A minibinder against the nucleoid-associated protein GX462_01955

The surface covered by the binder on this Thermotogota protein consists of one face of a helix and a neighbouring loop. It combines aromatic and aliphatic side chains with polar and charged ones.

Target sequence: MAKKMRSFGGKSLRPSSTSGKPSMQDLMTKINQAGETMQEIEESFAQKSFEITAGGGAIKITMKGDFHISAIELEDGLLEEKEELTDLLSAAFNQAIETVSKEKDAELEQLKTQLGIGGLGI

Starting binder, 65 residues: SSSEEILKLIKKIIEILKKSEANKNIGKSLEIILKILAKIGGDVEILFEVVLKQYKIYLKYFKKN

Structure prediction before any mutation:
Amino acid sequence: MAKKMRSFGGKSLRPSSTSGKPSMQDLMTKINQAGETMQEIEESFAQKSFEITAGGGAIKITMKGDFHISAIELEDGLLEEKEELTDLLSAAFNQAIETVSKEKDAELEQLKTQLGIGGLGI
Amino acid sequence: SSSEEILKLIKKIIEILKKSEANKNIGKSLEIILKILAKIGGDVEILFEVVLKQYKIYLKYFKKN
């Protein structure tokens, strides 16, 4: 059985697109890659911990990037001060949500800007 | 009166958030805070703004498309 050998003429020599206009395929590829990268950022961000304090440290809430509360720490005696505990706990929780949300949004916006898609509203 | 109705609404919204895969952790965290306040007899009205804020976010962003 004779071995067939294909000539090297079957390979097209095409230089990469240099600084030409991006094709629609290039744009869609970039958008798909951005979506995968943003998912990786969200998953990594979910593991981050944020420590929020109120009342000069009388209350401390540790919240994960996925908004899970992993710890609430209270100064001794605060449990006996119902009105103060109520105010500080609510303030600390609202601040925790706001801090985590802002940090997550900032990381995603920074990535979108780096990828050139910040105007797409993704 | 209105305090009882506000508490019922807070509990209902928390349950809605907990059933959403994307919001279940916020819903669970709100429930923890509500349980602490209920144990100490705290003013539930202070949670209303936080709960409503999270519900508005839920309505805005968690559509199936």

All structures and outcomes here are computed, with the effect of each mutation inferred from a model of the complex rather than measured. Each candidate is made from the working design, the best so far, and compared with it. Mutations are always in the binder, whose second helix runs from the target's D66–I69 loop past F93 and L89 to K82, with its third helix alongside.

L30E is predicted to destabilize the complex. Binder L30 rests against target F93, whereas the glutamate variant has no reliable placement. A carboxylate is probably a poor partner for this nonpolar ring.

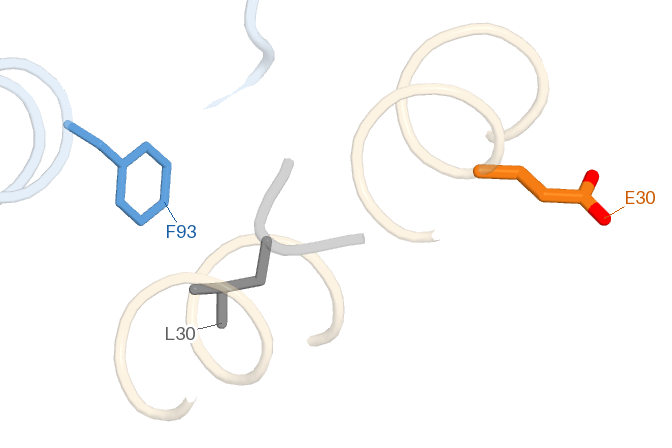
L30E beside target F93, overlaid on the earlier pose, with the old side chain gray, the new one orange and the target's residues blue. These views use one predicted model apiece and draw its polar contacts as dashes; some don't hold up in repeat predictions, and the text doesn't count them.

With I33S+L37F+I40L, the modelled interaction gets weaker, and the binder's position becomes uncertain. The original residues form a nonpolar stripe: I33 meets target I69, L89 and F93, L37 meets T86 and L89, and I40 meets K82 and L85. Serine may leave a cavity, or either of the other replacements may fit badly.

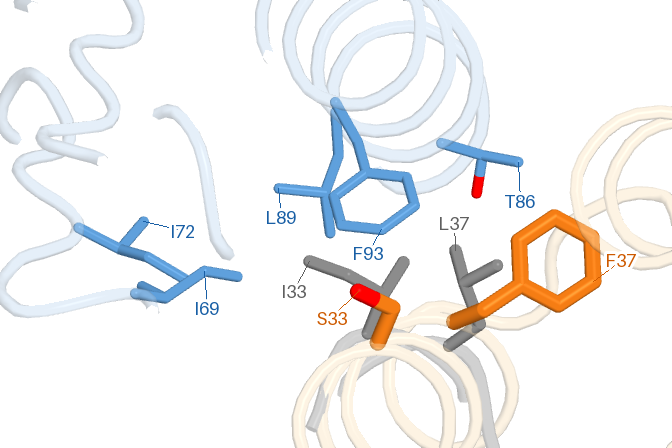
I33S+L37F overlaid on the earlier pose, with target I69, I72, T86, L89 and F93.

N25R+L37V is predicted to impair binding. Binder N25 hydrogen-bonds to target D66 and lies against H68. Arginine could in principle pair with the aspartate, but no dependable complex emerges, and its effect cannot be separated from that of shortening L37.

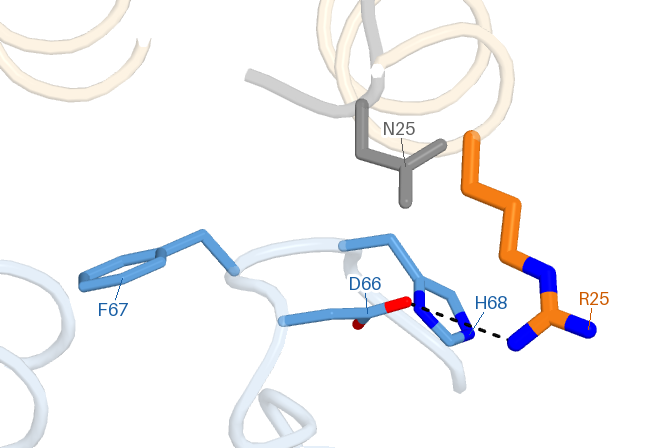
N25R near target D66, F67 and H68.

I36L+I46Y weakens the modelled interaction and leaves the docking unresolved. In the working design, I36 touches target L89, and I46 sits against T86 and D87. The tyrosine may be too bulky, though leucine's different branching could also matter.

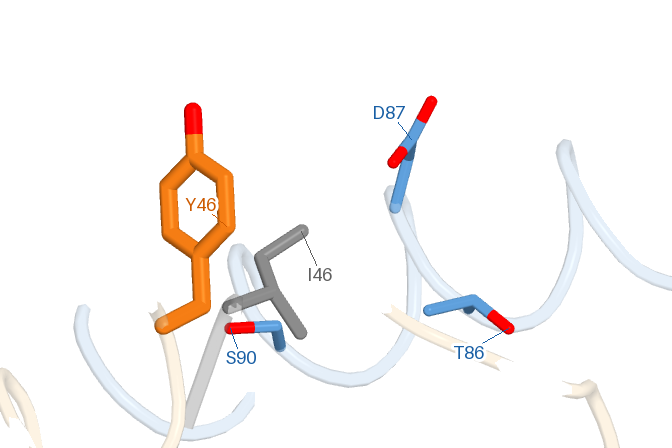
I46Y overlaid on the earlier pose, with target T86, D87 and S90.

For L30K+G42N, the prediction is a less stable complex, with no trustworthy arrangement. Lysine puts a charge where L30 meets target F93, as glutamate did. Loop residue G42 only grazes target K82 and T86, but replacing it could also strain the binder's turn.

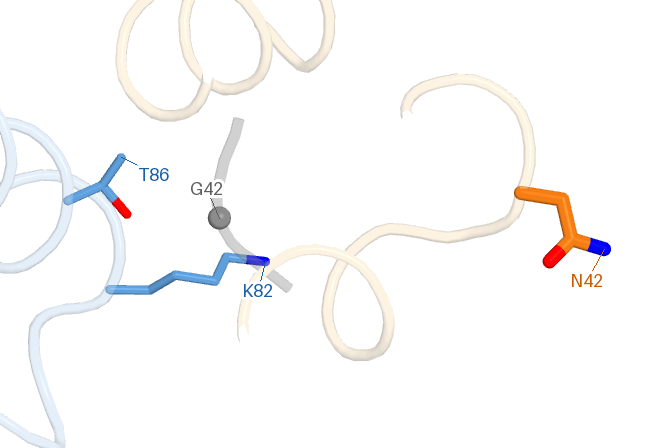
G42N overlaid on the earlier pose, with target K82 and T86.

I33Y+K53Y is predicted to impair binding, and the model cannot place the binder with certainty. K53 only brushes target N94 and E98, while I33 nestles among I69, L89 and F93. Crowding at position 33 is plausible, although neither tyrosine is tested alone.

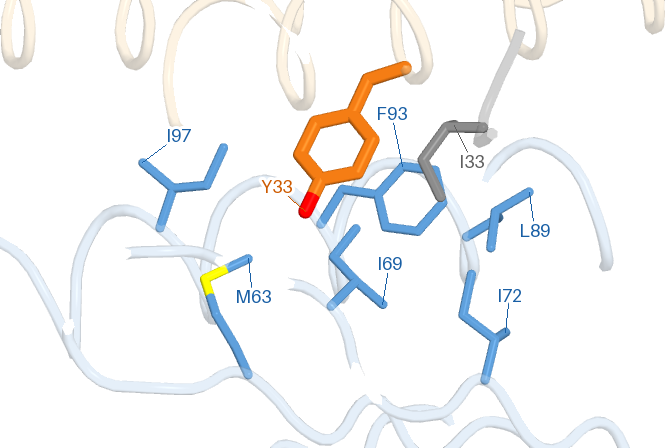
I33Y among target M63, I69, I72, L89, F93 and I97.

L37I+I57R is predicted to stabilize the complex greatly. I37 keeps the leucine's contact with target T86 but gives up L89. R57 just reaches target I97 and S101, where isoleucine made no lasting contact. Elsewhere, binder N25 gains contact with target F67, and binder Q54 with I97. The binder may be seated better overall, but neither mutation can take the credit alone. This becomes the working design.

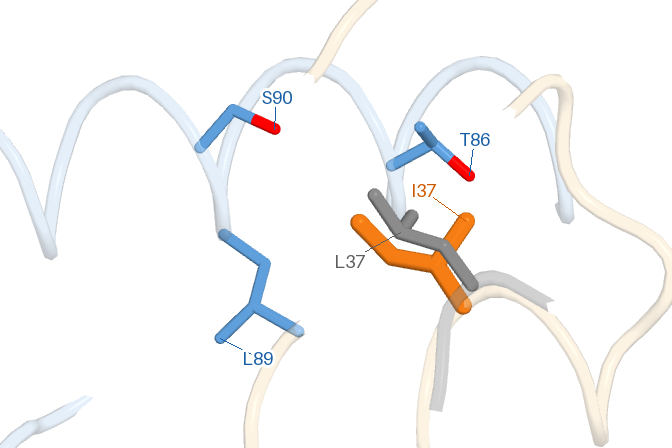
L37I with target T86, L89 and S90.

With S29W+D43T+R57L, the modelled interaction gets much weaker, and no convincing placement remains. Binder S29 hydrogen-bonds to the backbone of target F67 and I69, an arrangement that a bulky tryptophan is unlikely to reproduce. The other mutations alter light contacts, those of D43 with target T86 and of R57 with I97 and S101.

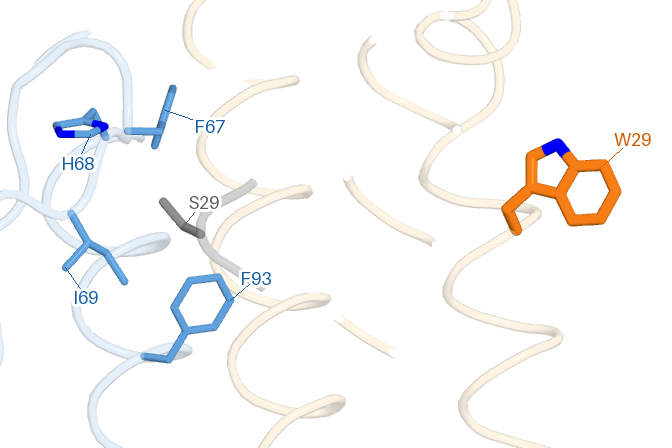
S29W overlaid on the earlier pose, with target F67, H68, I69 and F93.

I33M+I37R+D43L is predicted to destabilize the complex severely, leaving its geometry in doubt. Methionine is nonpolar but more flexible than the isoleucine set among target I69, L89 and F93. Arginine brings length and charge to the site beside T86, and leucine removes a charge from the binder's loop. Any of these could contribute.

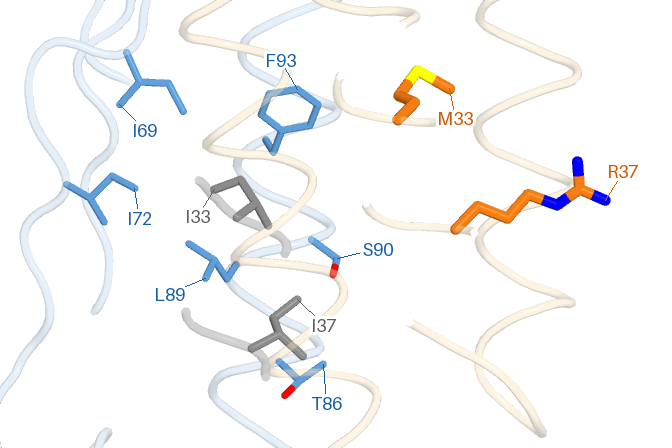
I33M+I37R overlaid on the earlier pose, with target I69, I72, T86, L89, S90 and F93.

I33E is predicted to impair binding sharply. The variant has no reliable docking, and this time position 33 alone is responsible. Burying a carboxylate among target I69, L89 and F93 would strip it of water without supplying a partner, which likely explains the loss.

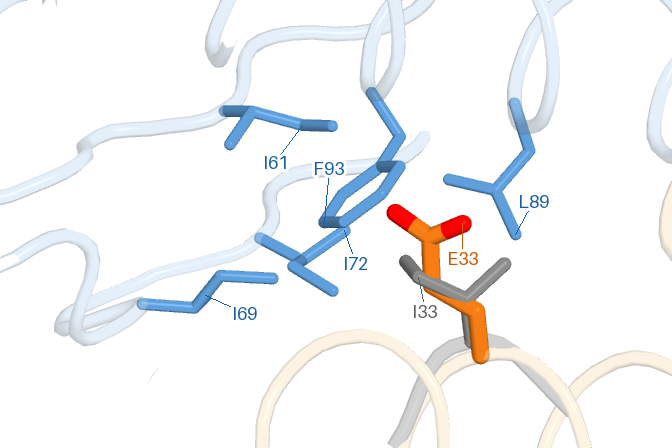
I33E overlaid on the earlier pose, with target I61, I69, I72, L89 and F93.

I26Y makes the modelled interaction far weaker. Binder I26 fits against target F67 and I97, but with tyrosine the model settles on no clear arrangement. The ring may be too large here, and its hydroxyl may lack a partner.

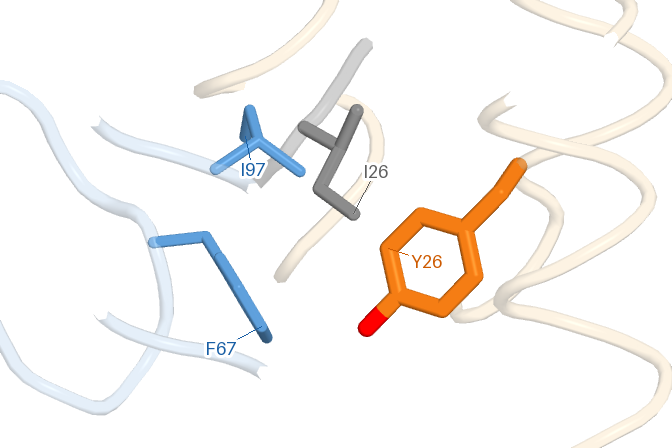
I26Y overlaid on the earlier pose, with target F67 and I97.

I40V is predicted to improve binding. Valine is one carbon smaller and touches the same target residues, K82 and L85, so the contacts do not explain the gain. It is carried into the working design.

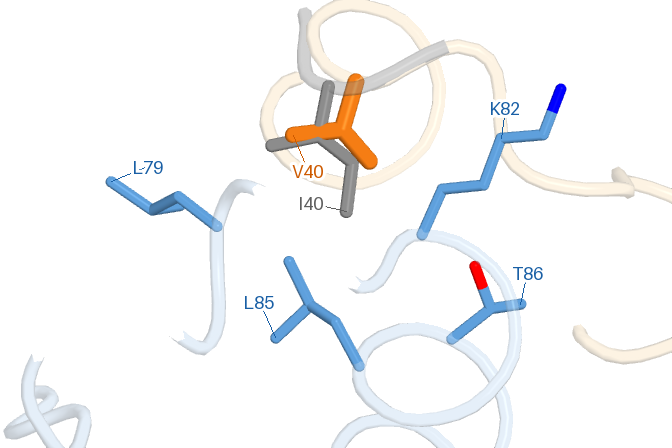
I40V with target L79, K82, L85 and T86.

With N25W+G41Q+G42W, the predicted complex is much less stable and its arrangement uncertain. Binder N25 hydrogen-bonds to both the side chain and backbone of target D66 and lies against F67 and H68, while the glycines skim the area around K82. Added bulk at either end of the helix could interfere, as could a stiffer loop.

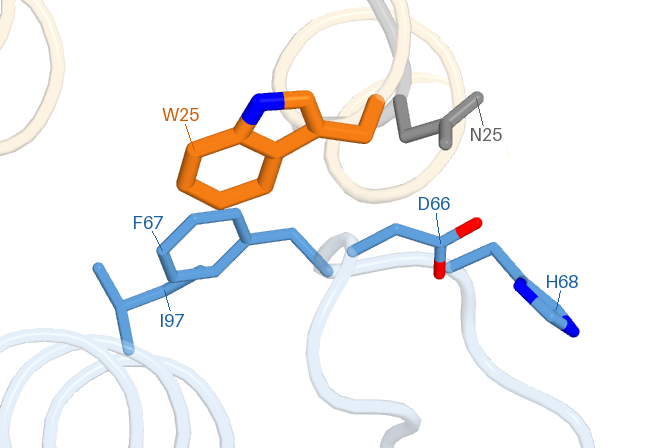
N25W overlaid on the earlier pose, with target D66, F67, H68 and I97.

S29A+L30F+D43R is predicted to impair binding heavily, with no credible docking. Alanine lacks the hydroxyl that bonds to the backbone of target F67 and I69. That is a plausible cause, but the candidate also enlarges the side chain facing F93 and reverses a charge near T86.

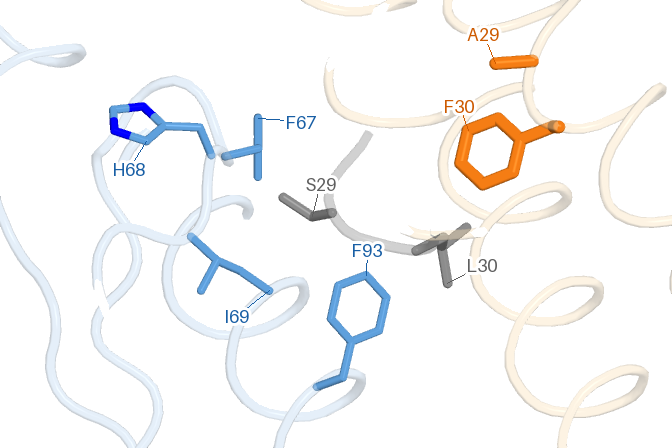
S29A+L30F overlaid on the earlier pose, with target F67, H68, I69 and F93.

V40I+V50H greatly weakens the modelled interaction. I40 still meets target K82 and L85, but undoes an earlier gain. Binder V50 lies against target S90, F93 and N94; histidine hydrogen-bonds to the S90 backbone and reaches A91, yet leaves F93. A salt bridge between binder K53 and target E98 also disappears. The new hydrogen bond apparently cannot offset these changes.

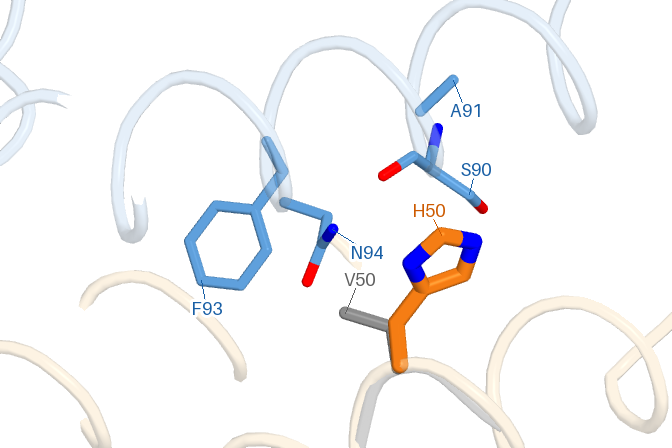
V50H with target S90, A91, F93 and N94.

G42A+V50R is predicted to destabilize the complex substantially. A42 grazes target K82 and T86 just as glycine does. R50 forms a salt bridge with target D87, touches S90 and A91, and makes a backbone hydrogen bond with N94, but it too abandons F93. The binder also loses the contact of V40 with K82, the bridge from K53 to E98 and a hydrogen bond from R57 to S101. Together, the position 50 variants suggest that a compact nonpolar contact with F93 is worth more than added polar bonds.

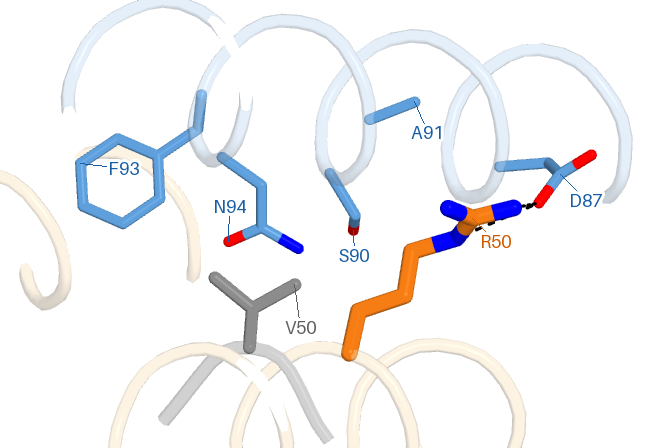
V50R with target D87, S90, A91, F93 and N94.

With N25G+L34M+K64N, the modelled interaction gets stronger. Glycine gives up the asparagine's hydrogen bonds to target D66 and only skims D66, F67 and H68, while binder K28 comes to rest against H68. Positions 34 and 64 make no persistent target contact before or after, and binder K53 loses its bridge to E98. Removing a side chain may let the helix settle against the target's loop, though no mutation is isolated. All three enter the working design.

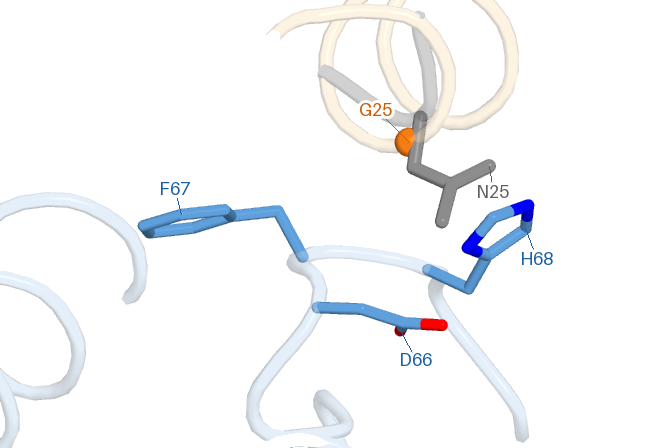
N25G with target D66, F67 and H68.

I26F+L30M is predicted to impair binding. F26 keeps target I97 but trades F67 for F93, and M30 touches F93 as leucine does. The binder gains a backbone hydrogen bond from G25 to target D66, plus contacts of S29 with F93 and I46 with S90. However, its V50 loses S90 and its Q54 loses I97. As with tyrosine, a ring at position 26 may fit poorly, though methionine could share the responsibility.

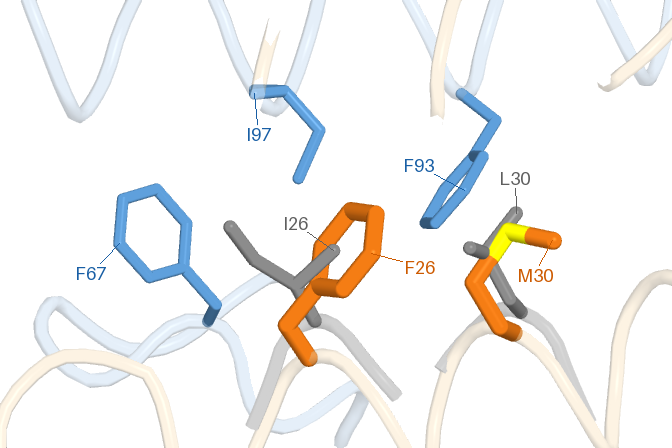
I26F+L30M with target F67, F93 and I97.

The best design overall carries N25G+L34M+L37I+I40V+I57R+K64N. It is predicted to bind far better than the start, and its interface is modelled with confidence.

Final binder: SSSEEILKLIKKIIEILKKSEANKGIGKSLEIIMKIIAKVGGDVEILFEVVLKQYKRYLKYFKNN

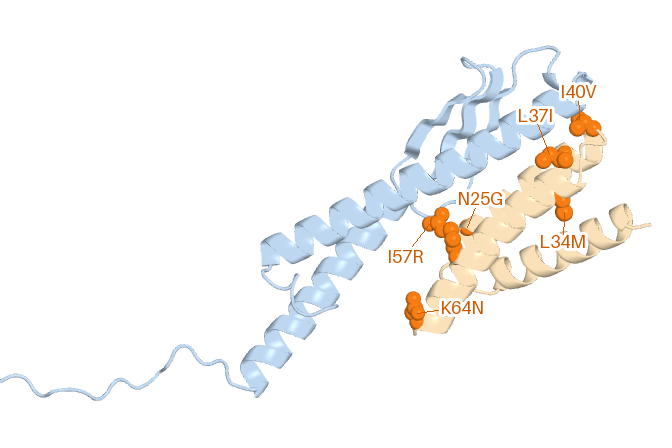
The final complex, with the target pale blue, the binder pale orange and side chains that differ from the start shown as orange spheres.

The predictions favor a binder that covers the target's F67, I69, L89, F93 and I97 with medium-sized or small aliphatic side chains. I33 sits at the centre, with I26 against F67 and I97, and L30 and V50 against F93. Binder I36 covers L89, I37 and I46 meet T86, and at position 40 valine is preferred to isoleucine beside K82 and L85.

Around this core, the favored design keeps a small hydroxyl at S29 for the target's loop backbone, K28 against H68, Q54 against F93 and I97, and R57 bonded to S101. It does without side-chain hydrogen bonds at position 25 and without a salt bridge to E98.

The clearest things to avoid, judging by single mutations, are an acidic residue at binder position 30 or 33 and tyrosine at 26. Combined mutations also argue, less firmly, against bulk at 25, 29 and 33, replacing the loop's G42, and trading the F93 contact at position 50 for polar bonds.